The target was the adhesin biosynthesis transcription regulatory protein.

Target sequence: MNYLVQGNESAARLELLLKLTKIESEDIKAALHDHLVRGFKASHAAHINNVQQQNFVRAYKKLNSIAQIVEQIKELDWAHFKKQI

Starting nanobody, numbered sequentially along the chain: EVQLVESGGGVVQPGGSLRLSCAASGFTISSYTMYWYRQAAGIERELIARIRPDGRTGYVDSVKGRFTISRDNSENTMYLQMNSLRAEDTGLYYCAKETPDGLRPGAIFIWGQGTLVTVSS

Predicted complex (target, then binder):
């Protein structure tokens, strides 16, 4: 399931998500920013940053799994909030 | 006031060349990431090239090896050299400046008016 959608992220949110990963490559981080924040297609984001497509896909999957965990935390927090109103 | 004015478009035959210019005013072009986009009729704008403040350039695959982005900081002008033009390169060509906004989803650009490139036999 895709928790991170093309062009639908803020730079600030992406930066926080990246801090939860071990992704170190500046080119891969730039490609993720181009794809998720600037809305470039995945192939364009990879190519414009000189990143191999397979390396980009691997990094996206890692970041997407982190985003999934964040959504699960939010669901638990939201359930608690609703019980208090 | 920030302005971008494209020029250099025209009608060329397949295999021909054109050089587009993007004259910037109201900001220093070398301080921002600058982009070239194009838009064919009935299709949304597509990225083709960018140049970063440090001079690093990037291209999408469809234009790599045929198009070259550059700038002249003394003239505050960005260029797109287009070689080996094809019919599918026909469209309205825009330069763009990225507007900083780290909190909103997506990117916000300031666009020029566009310059028309027609590649036809």
């Amino acid at each position: 399931m895709n928790y991170l959608v093309q062009g639908n992220e803020s730079a600030a949110r992406l930066e926080l998500l990246l801090k939860l990963t071990k992704i170190e490559s500046e080119d891969i981080k730039a490609a993720l920013h181009d794809h998720l924040v600037r809305g470039f297609k995945a192939s364009h984001a990879a190519h414009i940053n000189n990143v191999q497509q397979q390396n980009f896909v691997r990094a996206y999957k890692k970041l997407n799994s982190i985003a999934q965990i964040v959504e699960q935390i939010k669901e638990l927090d939201w359930a608690h909030f609703k019980k208090q109103i | 006031e920030v302005q971008l004015v494209e020029s250099g478009g025209g009608v060329v035959q397949p295999g021909g060349s054109l050089r587009l210019s993007c004259a910037a005013s109201g900001f220093t072009i070398s301080s921002y990431t600058m982009y070239w986009y194009r838009q064919a009729a009935g299709i949304e704008r597509e990225l083709i090239a960018r140049i970063r403040p440090d001079g690093r350039t990037g291209y999408v695959d469809s234009v790599k090896g045929r198009f070259t982005i550059s700038r002249d900081n003394s003239e505050n002008t960005m260029y797109l050299q287009m070689n080996s033009l094809r019919a599918e390169d026909t469209g309205l060509y825009y330069c763009a400046k990225e507007t900083p906004d780290g909190l909103r989803p997506g990117a916000i650009f300031i666009w020029g008016q566009g310059t028309l490139v027609t590649v036809s036999s």

All structures and outcomes were computed rather than measured, with each effect judged by comparing predicted interfaces.

## Trial 1: L103F

The binder was given L103F, and the predicted outcome was a decline in binding. L103, in CDR3, had only grazed target S10 and A12, yet the variant could not be placed reliably on the target. A rigid aromatic ring may have fitted this margin less well than leucine. The starting design remained the baseline.

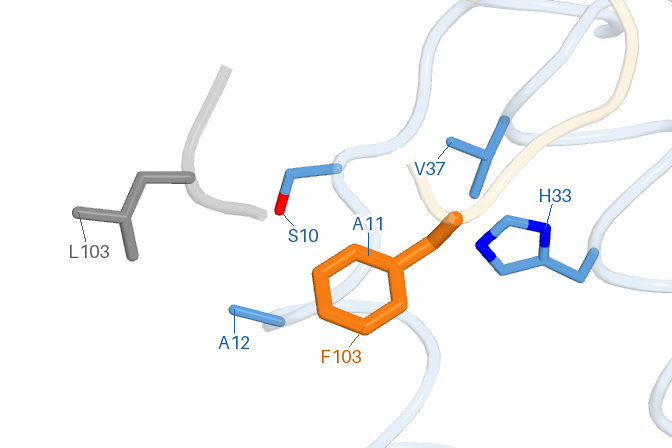
L103F overlaid on the baseline pose near target S10, A11 and A12, with the old side chain gray, the new one orange and target residues blue. Throughout, dashed lines are the polar contacts of just the one model drawn; only those that persist from model to model count as bonds in the text.

## Trial 2: Y35F

Predicted binding after Y35F was weaker. In CDR1, Y35 had hydrogen-bonded to target R38 and rested against target F40, whereas the variant had no dependable binding geometry. Because phenylalanine lacks only the hydroxyl, the hydrogen bond probably mattered, and tyrosine was kept.

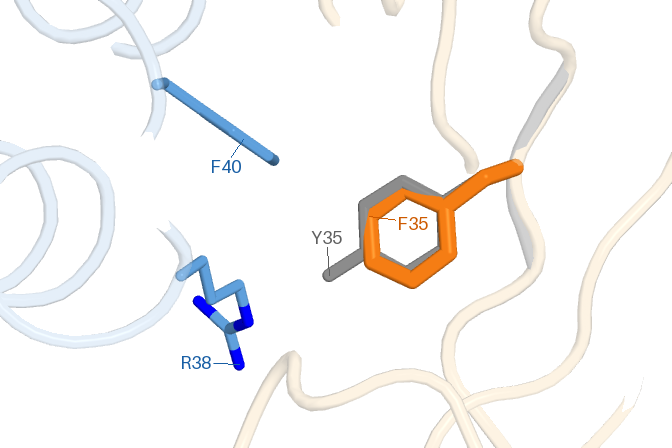
Y35F overlaid on the baseline pose beside target R38 and F40.

## Trial 3: R104F

R104F was informative because it impaired modelled binding. R104, in CDR3, had brushed target E9 and S10, and the variant's placement was uncertain. Such light contacts did not explain the decline. The mutation was dropped.

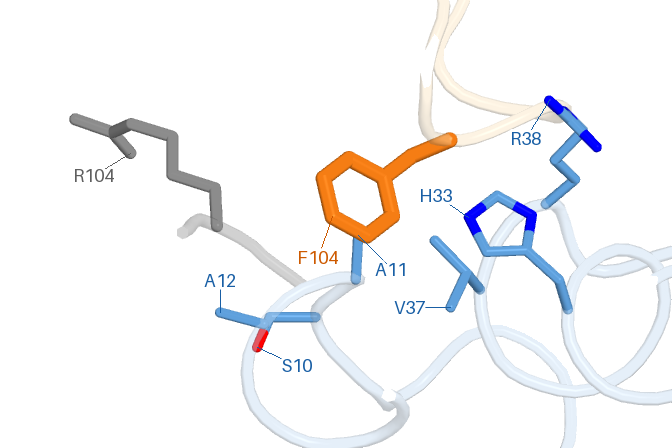
R104F superimposed on the baseline, with target S10, H33, V37 and R38.

## Trial 4: R104W

The binder was changed by R104W, and a predicted impairment followed. Arginine's glancing contacts with target E9 and S10 again gave way to an unresolved complex. The two results suggested that large aromatic groups suited this loop position poorly, and the baseline stood.

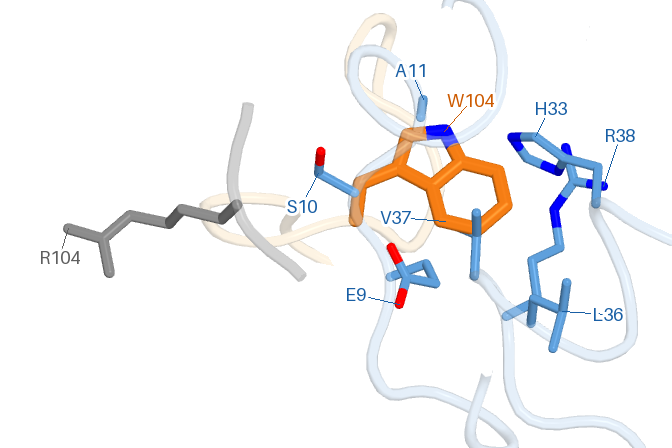
R104W superimposed on the baseline, with target E9, S10, H33 and V37.

## Trial 5: R52Y

Given R52Y, the binder was expected to bind worse. R52, in CDR2, had formed a hydrogen bond with target N49, and no reliable contacts could be assigned to its replacement. Tyrosine may have been unable to reproduce arginine's flexible reach, and it was not retained.

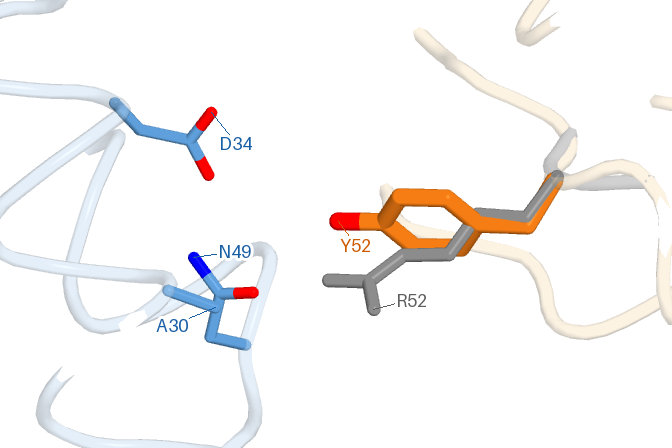
R52Y laid onto the baseline pose near target A30, D34 and N49.

## Trial 6: A107L

A107L was introduced, and the computed result was a decline in binding. In CDR3, A107 had shared a backbone hydrogen bond with target V37 and lain against target R38. The variant could not be positioned with confidence, perhaps because such closely paired backbones left little room for leucine. Alanine stayed.

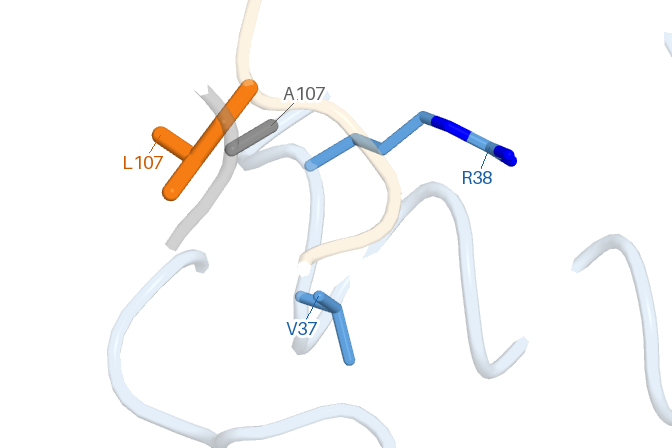
A107L laid onto the baseline pose beside target V37 and R38.

## Trial 7: R50Y/R52H/P105N

Binding after R50Y/R52H/P105N was predicted to be weaker. R50, in CDR2, had made a salt bridge with target D34, packed against target I48 and, like binder R52, hydrogen-bonded to target N49. P105, in CDR3, had rested on target N8 and E9. The new arrangement was uncertain, and although losing the salt bridge was a plausible cause, the three effects could not be separated. None of the mutations was kept.

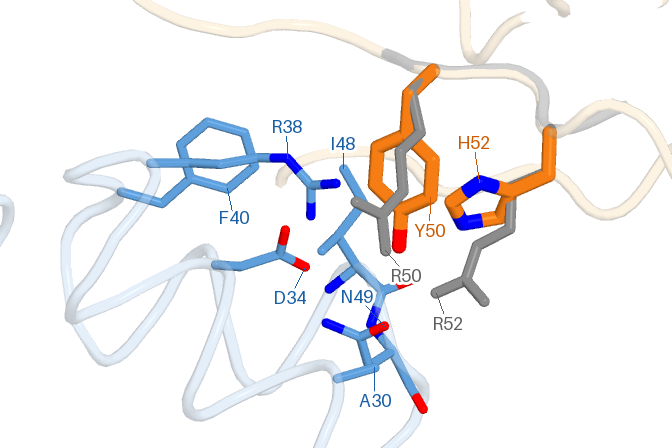
R50Y and R52H overlaid on the baseline pose, with target D34, R38, I48 and N49.

## Trial 8: G58E/Y59F/E98F

G58E/Y59F/E98F was of interest because it impaired predicted binding. In CDR2, G58 had lightly touched target I48, and Y59 both H47 and I48. E98, in CDR3, had packed against target R38 and formed a salt bridge with it. No trustworthy complex emerged for the variant. Phenylalanine cannot supply that charge pair, but the CDR2 mutations may also have contributed. The baseline was unchanged.

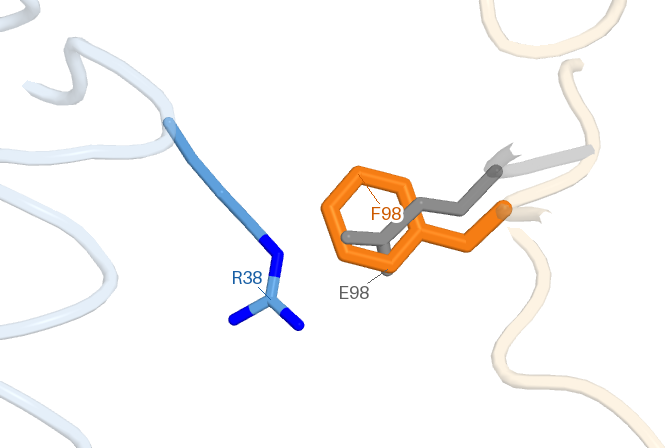
E98F overlaid on the baseline pose beside target R38.

## Trial 9: R50K

The binder was altered by R50K, with essentially no net effect on predicted binding. Lysine preserved the salt bridge to target D34, the packing on I48 and the hydrogen bond to N49, without arginine's close approach to the like-charged target R38.

Elsewhere, binder Y35 gained packing on target R38, and binder R52 exchanged its bond to target N49 for a salt bridge with D27 and contact with A30. Binder V60 lost its contact with target H44, and binder G102 its backbone bond to target A11. Gains and losses apparently balanced, and R50 was retained.

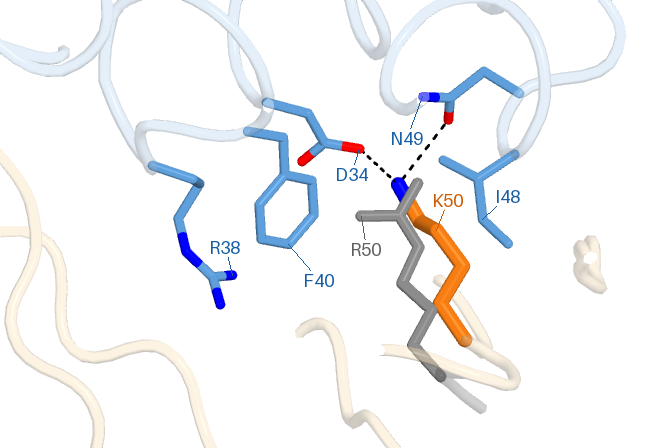
R50K among target D34, R38, F40, I48 and N49.

## Trial 10: G102P

With G102P, the binder was expected to bind better. Proline kept the backbone hydrogen bonds that this CDR3 glycine had made with target A11 and A12. Binder K64 also gained a hydrogen bond to the backbone of target H47, and binder G106 a backbone bond to target V37. Proline restricts backbone motion and may have held the loop in a suitable shape. This variant became the baseline.

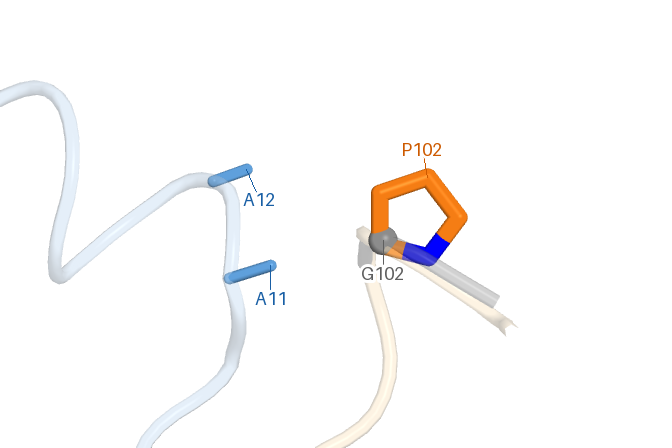
G102P beside target A11 and A12.

## Trial 11: D101T/R104E/P105V

CDR3 received D101T/R104E/P105V, and the predicted outcome was improved binding. Position 101 made no persistent target contact before or after. E104 skimmed target E9 and S10, as arginine had, and now also A11, while V105 took over proline's packing on target N8 and E9. The hydrogen bonds gained in trial 10 disappeared. The contacts therefore did not explain the improvement, and no single mutation could be credited. All three were carried forward.

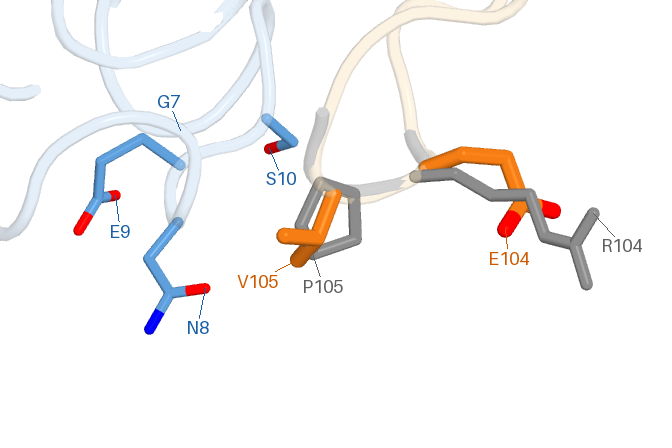
P105V and R104E with target G7, N8, E9 and S10.

## Trial 12: R50S/Y59W/P102G

Modelled binding after R50S/Y59W/P102G was far weaker, and the complex was poorly defined. Serine was probably too short to replace binder R50 against target D34, I48 and N49, and it carried no charge. P102G reversed the favorable mutation beside target A11 and A12, while Y59W enlarged a residue at the fringe of target H47 and I48. Their individual shares were unknown, and the set was discarded.

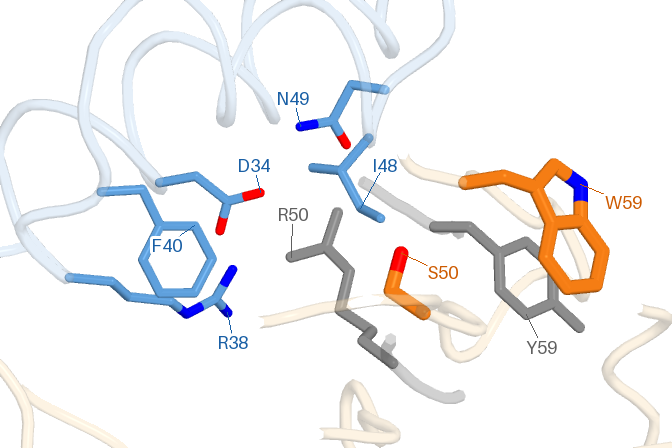
R50S and Y59W with target D34, R38, F40, I48 and N49.

## Trial 13: R50Y

R50Y alone was instructive because it greatly impaired predicted binding. Where arginine had engaged target D34, I48 and N49, tyrosine could not be placed reliably. Together with the tolerance of lysine, this suggested that binder position 50 needed a long, positively charged side chain to pair with target D34. Arginine remained.

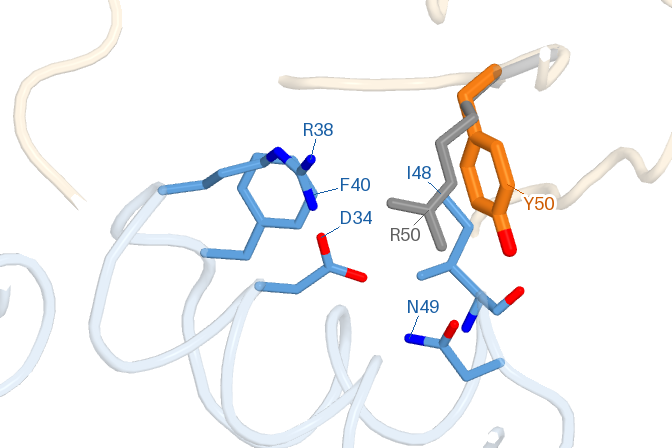
R50Y superimposed on the baseline, with target D34, R38, I48 and N49.

## Trial 14: R52L/R56E/E98D

The binder was changed by R52L/R56E/E98D, and a large predicted impairment followed. With no credible geometry for the variant, interpretation rested on the old contacts. Leucine's side chain could not replace the hydrogen bond from binder R52 to target N49. R56E put a negative charge where CDR2 had grazed target D27, and the shorter aspartate at binder position 98 may have fallen short of target R38. Any of these could have contributed, and none was adopted.

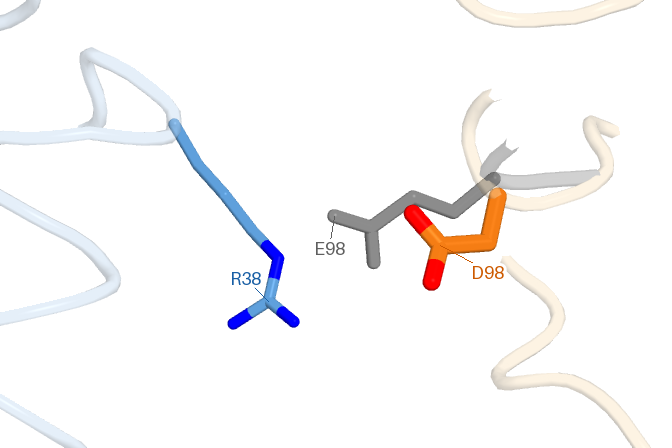
E98D superimposed on the baseline beside target R38.

## Trial 15: T33Y

Given T33Y, the binder was predicted to bind better. T33, in CDR1, had made no consistent target contact, whereas Y33 packed against target R38. Aromatic rings can lie favorably along an arginine's aliphatic stem or flat charged group, which plausibly accounted for the gain. The mutation joined the baseline.

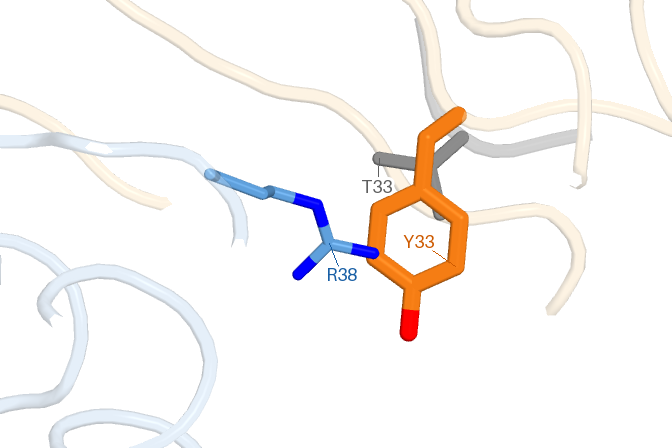
T33Y beside target R38.

## Trial 16: Y59W

Y59W was made on its own, and computed binding was about the same. Like tyrosine, tryptophan at this CDR2 position only brushed target H47 and I48. Binder L47 lost its packing on target I48, and binder K64 its hydrogen bond to target N50, at little apparent cost. This suggested that the decline in trial 12 owed more to the other two mutations, although the baselines differed. Y59 was kept.

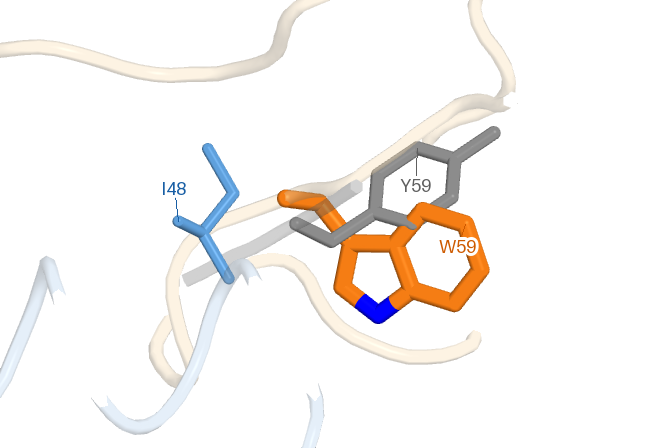
Y59W beside target I48.

## The resulting design and the target's preferences

The best design in the series carried T33Y/D101T/G102P/R104E/P105V. It ranked far above the start in predicted binding, and its interface was modelled with confidence.

Final sequence: EVQLVESGGGVVQPGGSLRLSCAASGFTISSYYMYWYRQAAGIERELIARIRPDGRTGYVDSVKGRFTISRDNSENTMYLQMNSLRAEDTGLYYCAKETPTPLEVGAIFIWGQGTLVTVSS

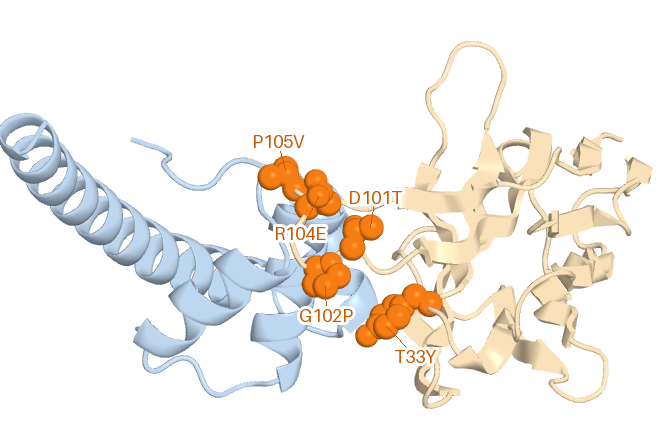
The whole final complex, with the target pale blue, the binder pale orange and side chains that differ from the start as orange spheres.

The predictions favored a binder that surrounded target R38, with an aromatic ring at position 33, a hydroxyl-bearing ring at 35, glutamate at 98 and a small residue at 107. They also favored arginine or lysine at binder position 50, facing target D34, I48 and N49, with arginine beside it at 52. Framework residues completed the surface: binder L47 met target F40 and I48, while binder V60, D61 and K64 met target H44, H47 and N50, respectively.

Along target N8 to A12, CDR3 engaged largely through backbone hydrogen bonds from positions 102 and 106, and proline was preferred to glycine at 102. Binder T101, E104 and V105 were supported only as a group. The predictions argued against removing the hydroxyl at binder position 35, placing tyrosine at 50 or 52, or introducing phenylalanine at 103, large aromatics at 104 or leucine at 107.